The target is the lipase modulator from Roseateles.

Target sequence: MDEATRLDVEKLFSLNEPAARVRKQRMLEASLPPDAAREFAALMSRYDHYQEAQFQQLPPGEAAHSRADAMAQFDRLRALRVQYFGALLAERLYGAEEAQQLKLLAQFPIDPRP

Starting nanobody, numbered sequentially along the chain: QVQLVESGGGLVQAGGSLRLSCTASGRISINTPIAWFRQAPGKERDRVSAISLINGNIWYHDSVKGRFTISRDNAKNTVYLQMNSLKPEDTAVYYCAAIVPLGGYWPLAEYYWGQGTQVTVSS

Predicted starting complex, target first:
Amino acid sequence: MDEATRLDVEKLFSLNEPAARVRKQRMLEASLPPDAAREFAALMSRYDHYQEAQFQQLPPGEAAHSRADAMAQFDRLRALRVQYFGALLAERLYGAEEAQQLKLLAQFPIDPRP
Amino acid sequence: QVQLVESGGGLVQAGGSLRLSCTASGRISINTPIAWFRQAPGKERDRVSAISLINGNIWYHDSVKGRFTISRDNAKNTVYLQMNSLKPEDTAVYYCAAIVPLGGYWPLAEYYWGQGTQVTVSS
């Protein structure tokens, strides 16, 4: 599993309401060989639980008072991903994106929110 | 580019109810959570509630749990905040925001704020 697979999972979530997403997931699984369908269903479930944990533990709009605070929040997000996917899979799913986010964070000031 | 307009604020007695609406113009990615914030006079803007468009996850600040309910009507590009059992300490300007994350990472997110709607709760 890799970043391309994560993007497919995110696309399914991002393009559908929850009920429609479940129906489309089942249709996709029916079109896959049994082992691939099982692996895909497991990934979808781990992603769903990760998203719920992220929303509760790192809710949108958490304030960052400095670049150091923003880096600490980034590190907490990465740790949560490792918790739900394990280090190897988390690196495959998010590694390239996280590397780019680190570069952007280091270059840009954090603006105060109104 | 997203523009948000809040409505539904007003004056209400303690114990009363109001429903706020946040209508988005333009297209919002399902990865873009919508959140309600509030700002009382002389205070910083605080988070009230948020809704994820990915899987419908909802977050509430502890001070409003059980009294406020966030919901969305996708057909109308509108998010609602149903506020029940209102208290004088809920008095604030309420803002909605679309939080456009850079890969789900909030400190780099771009915020698109509404202009706010006043909620006043009298004793």

All structures and binding effects here are a prediction model's presumably sensible estimates, and none was measured.

## Candidate 1

I30Y/A50F/W106M changed three loops of the starting nanobody, the first template. I30 touched target S14, A50 lay against target F55 and P60, and W106 met target P60 and hydrogen-bonded to the L58 backbone. The candidate was predicted to weaken binding. No reliable pose emerged, so no substitution could be singled out.

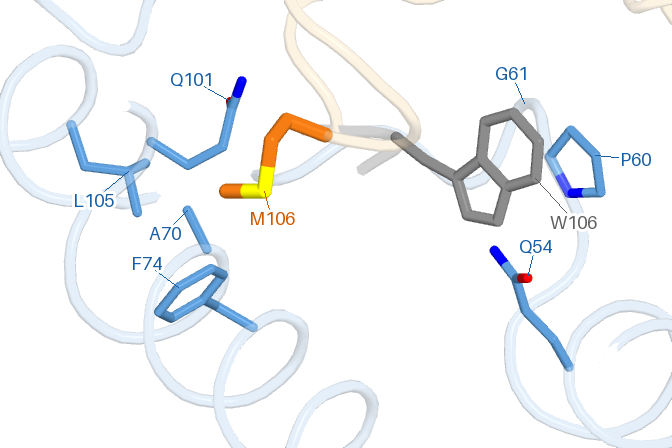
W106M near target Q54, P60 and G61, with the old side chain gray, the new one orange and target residues blue. Dashes in these pictures mark polar contacts in a single prediction; the text counts only contacts that most of the models share.

## Candidate 2

N55H/L108F placed rings where N55 touched target F13 and L108 touched target Q101, L104 and L105. Predicted binding weakened, and the model could not place the nanobody with confidence.

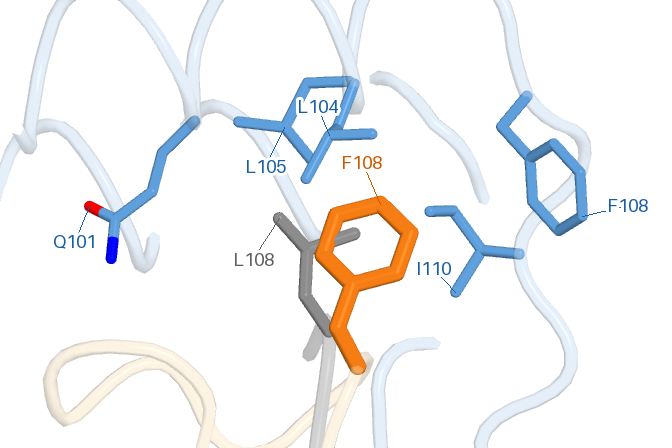
L108F near target Q101, L104 and L105.

## Candidate 3

S52F/I58R altered CDR2, where S52 rested on target F55 and the I58 backbone hydrogen-bonded to target Q56. This pair was predicted to weaken binding. The pose was uncertain, though phenylalanine may have crowded serine's small space.

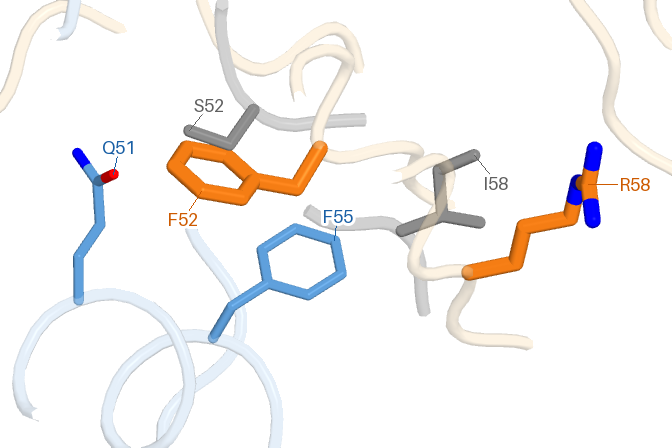
S52F/I58R near target Q51 and F55.

## Candidate 4

A50G/Y111F removed a methyl from A50, against target F55 and P60, and a hydroxyl from Y111, against target G61 and R113. Binding was predicted to weaken, with no dependable pose to explain why.

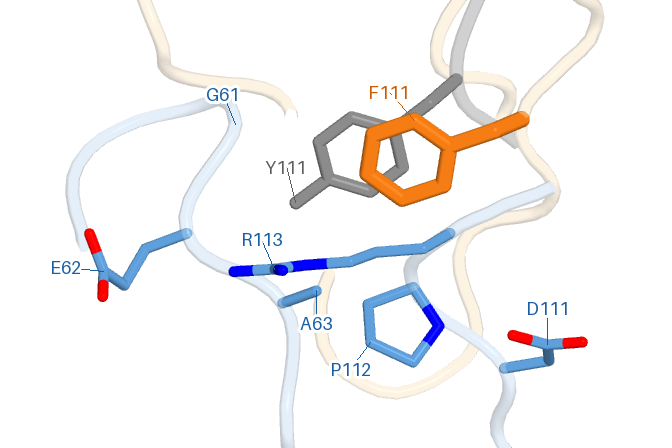
Y111F near target G61, E62 and R113.

## Candidate 5

G104L/Y105R changed CDR3. The G104 backbone hydrogen-bonded to target Q54, while Y105 lay among target F74, L77, Q101 and L105 and bonded to the A70 backbone. The model predicted weaker binding and found no convincing pose. Leucine may not have fitted in glycine's place, and largely nonpolar surroundings may have disfavored arginine.

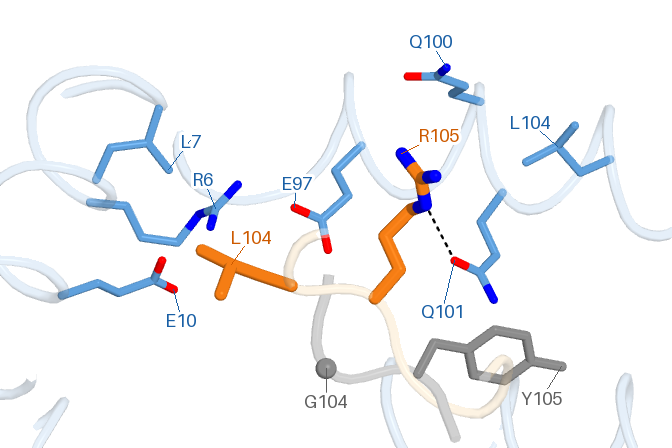
G104L/Y105R near target E97, Q101 and L104.

## Candidate 6

L102R/Y105D put charges at that same tyrosine and at L102, which touched target L104 and bonded through its backbone to target Q101. These substitutions were predicted to weaken binding. The pose was unresolved, but burying either charge could have been costly.

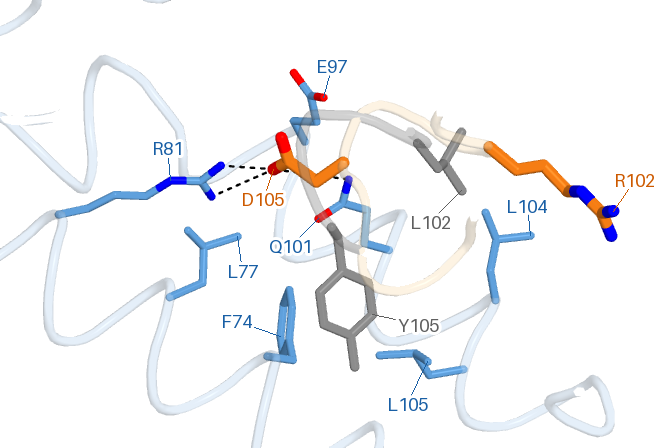
L102R/Y105D near target F74, L77, Q101 and L104.

## Candidate 7

I51L/Y105R combined a change at I51, which only grazed target F55, with arginine in the tyrosine's site beside target F74 and L77. Predicted binding weakened, without a trustworthy pose. Charge at nanobody position 105 was a recurring suspect, though never tested alone.

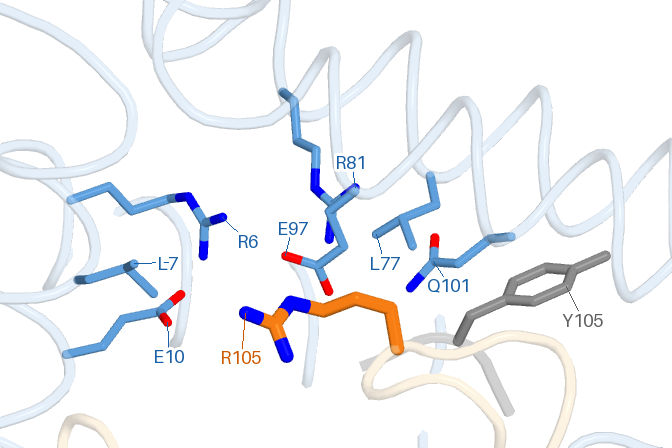
Y105R laid onto the earlier design's pose, near target L77, R81, E97 and Q101.

## Candidate 8

I51W/Y111W enlarged I51, at the edge of target F55, and Y111, against target G61 and R113. The tryptophans were predicted to weaken binding, and no settled pose revealed the cause. The starting nanobody remained the template.

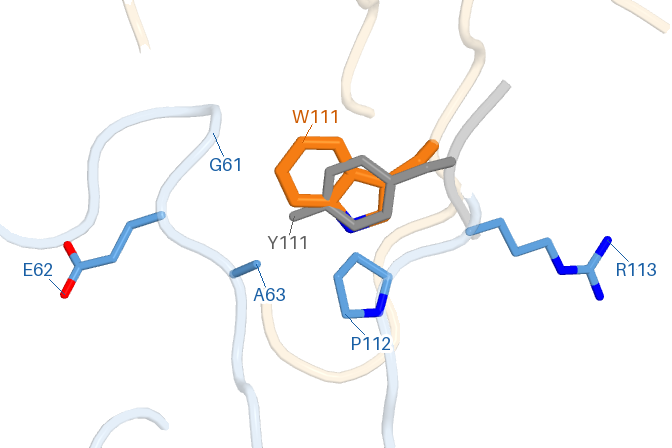
Y111W near target G61, E62 and R113.

## Candidate 9

N55R/Y105S lengthened N55, beside target F13, and shortened Y105, among target F74, L77, Q101 and L105. The pair was predicted to strengthen binding and became the template. R55 kept target F13, reached Q51 and formed a salt bridge with D48, whereas S105 only brushed target Q54. The new charge pairing plausibly helped, and the tyrosine's many contacts appeared dispensable in this combination.

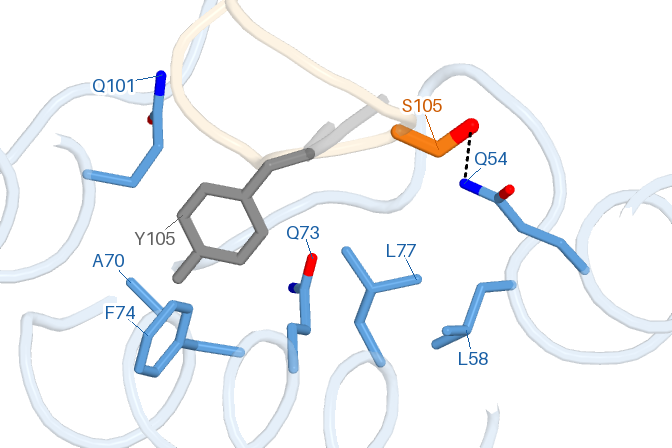
Y105S near target Q54, F74 and L77.

## Candidate 10

I51L/W59V/P107Y changed I51, marginal to target F55; W59, spanning target F55, Q56 and P59; and P107, against target A70 and Q73. Binding was predicted to weaken, so the template stood. Y107 reached target F74 and L77, but V59 kept only target F55, and nanobody R47 lost its bond to the target P59 backbone. Lost coverage there may have outweighed the gains.

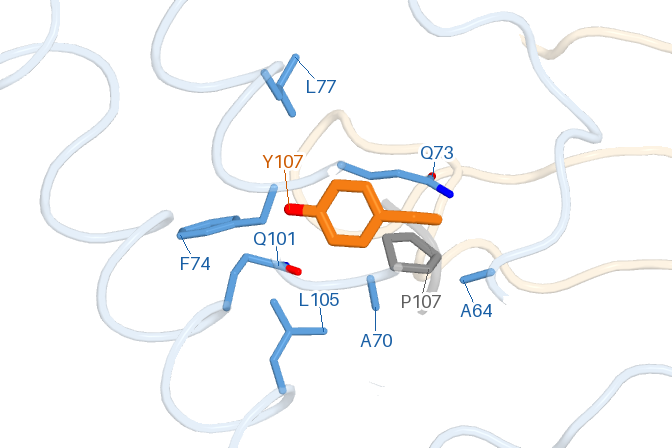
P107Y near target Q73, F74 and L77.

## Candidate 11

N57F/I58T replaced N57, which touched target F55 and hydrogen-bonded to E52, and I58, whose backbone bonded to target Q56. Predicted binding strengthened, and both substitutions entered the template. F57 lay across target Q51, E52 and F55, T58 kept the backbone bond, and nanobody R55 gained a hydrogen bond to target Q51. Broad ring packing may have been worth more than asparagine's polar contact.

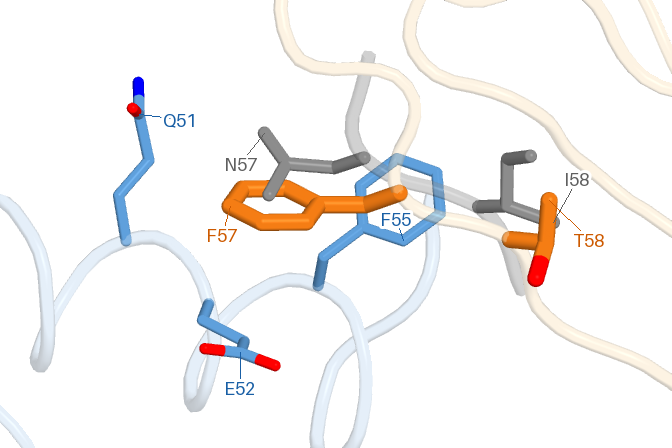
N57F/I58T near target Q51, E52 and F55.

## Candidate 12

P33A/L102F/P107V altered P33, against target P60; L102, by then without a stable contact; and P107, against target Q73. The trio was predicted to strengthen binding and was carried forward. A33 retained target P60, F102 met target Q101 and L104 with a backbone bond to Q101, and V107 covered target A70, Q73 and F74. Nanobody G104 also bonded to target Q54, and W106 reached target F55. Better nonpolar packing probably contributed, although the credit could not be divided.

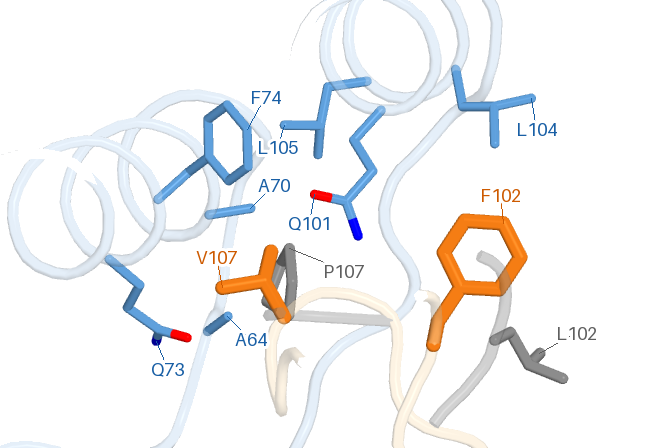
L102F/P107V near target A70, Q73, F74, Q101 and L104.

## Candidate 13

T58I/A109E changed two residues that hydrogen-bonded through their backbones, T58 to target Q56 and A109 to target R113. The pair was predicted to weaken binding sharply and was dropped. I58 kept its bond, but E109 instead touched target P60 and bonded to the G61 backbone. Nanobody G104 lost target Q54 and W106 lost target F55, suggesting that CDR3 had shifted, perhaps to accommodate glutamate.

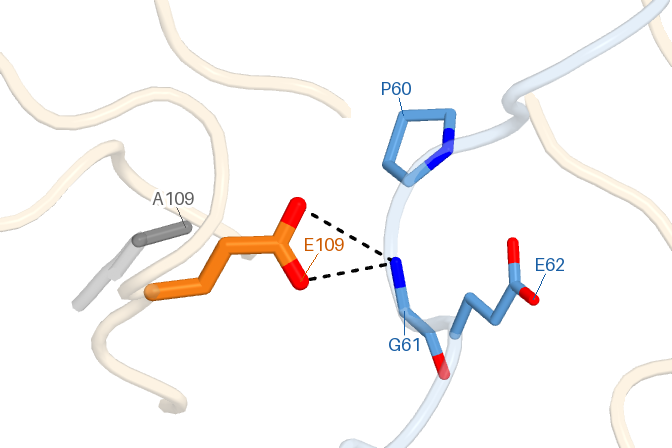
A109E near target P60, G61 and E62.

## Candidate 14

S52A/W59L trimmed S52, on target F55, and W59, across target F55, Q56 and P59. The model predicted weaker binding, leaving the template unchanged. A52 kept its contact, while L59 lost target Q56. Nanobody R47 gained a salt bridge with target E62 but lost its bond to the P59 backbone. As with valine earlier, a smaller residue at nanobody position 59 may have loosened this patch.

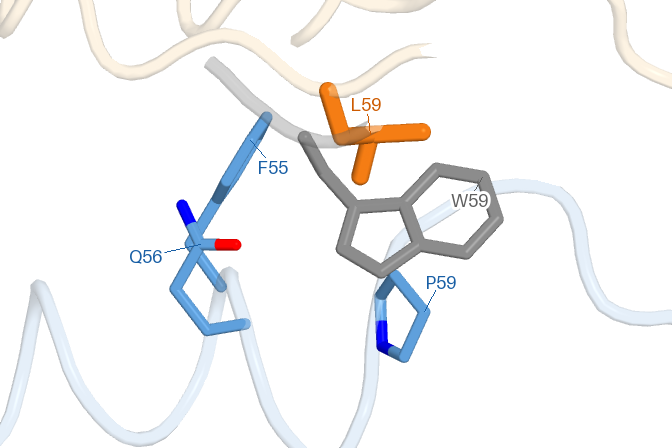
W59L near target F55, Q56 and P59.

## Candidate 15

F57Y/G104A/L108Y enlarged F57, on target Q51, E52 and F55; G104, backbone-bonded to target Q54; and L108, on target L105. Predicted binding weakened greatly, and the candidate was set aside. Y57 hydrogen-bonded to target D48 while nanobody R55 lost its salt bridge there, hinting at competition. A104 lost the backbone bond, possibly because the loop needed glycine's flexibility. Y108 added contacts with target L104 and F108, evidently too little to compensate.

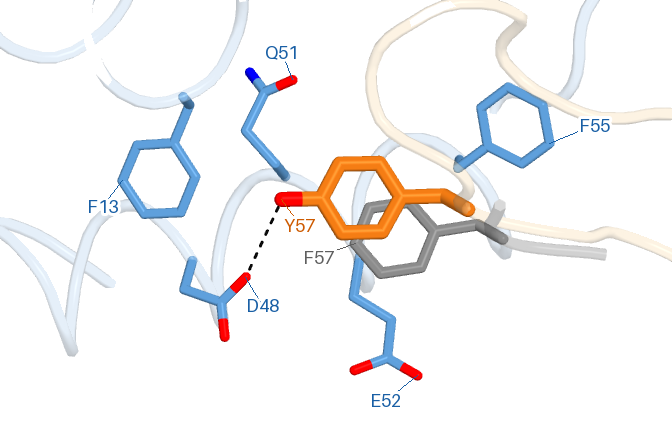
F57Y near target D48, Q51, E52 and F55.

## Candidate 16

A50N/L108T made two nonpolar residues polar: A50, against target F55 and P60, and L108, against target L105. This was predicted to weaken binding markedly, and the template was retained. Both kept their neighbors, and N50 bonded to the target P60 backbone, but nanobody R47 lost its bonds to the target P59 and P60 backbone. Asparagine may have displaced a better partner.

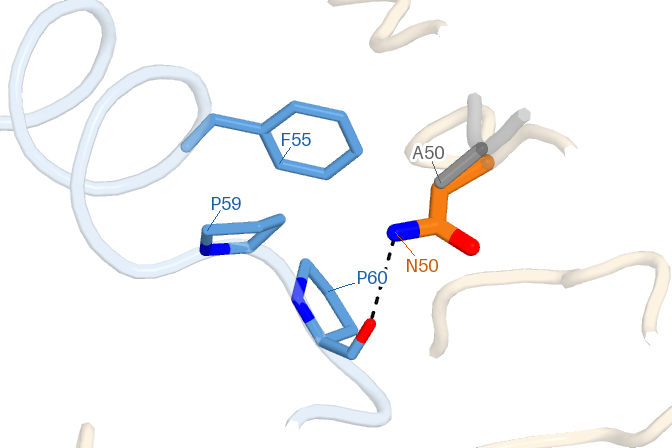
A50N near target F55, P59 and P60.

## Candidate 17

I51L/W106M changed I51, scarcely in contact with target F55, and W106, against target F55 and P60. The substitutions were predicted to weaken binding and were not kept. L51 stayed peripheral, M106 held only target P60, and nanobody G104 lost its bond to target Q54. The broad indole ring may have braced CDR3 better than flexible methionine.

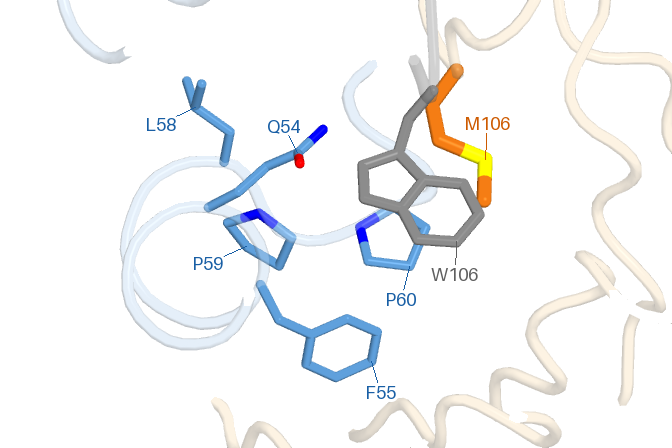
W106M near target Q54, F55 and P60.

## The final design

Candidate 12 was the best overall, carrying P33A/N55R/N57F/I58T/L102F/Y105S/P107V. It had a confidently modelled interface and was predicted to bind much more strongly than the starting nanobody.

Final sequence: QVQLVESGGGLVQAGGSLRLSCTASGRISINTAIAWFRQAPGKERDRVSAISLIRGFTWYHDSVKGRFTISRDNAKNTVYLQMNSLKPEDTAVYYCAAIVPFGGSWVLAEYYWGQGTQVTVSS

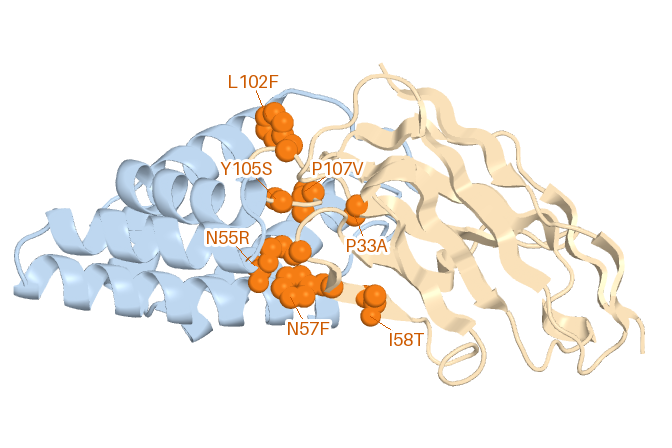
The final complex, with the target pale blue, the nanobody pale orange and side chains that differ from the start as orange spheres.

## What the predictions favored

The modelled interface centered on target F55, P59 and P60. The predictions favored covering them with small nanobody side chains at A33, A50 and S52 and broad rings at W59 and W106, while R47 hydrogen-bonded to the target backbone. Nearby, they favored a positive R55 for target D48 and a nonpolar ring, F57, across target Q51, E52 and F55.

In CDR3, the preferred combination was F102 against target Q101 and L104, glycine at 104 bonding to target Q54, a small uncharged S105, a compact V107 against target A70, Q73 and F74, and L108 against target L105.

The predictions disfavored candidates that charged nanobody positions 105 or 109, shrank either tryptophan, or replaced A50, G104 or L108. New hydrogen bonds were no guarantee of improvement when existing ones disappeared. Because substitutions always came in groups, each of these preferences remained an inference.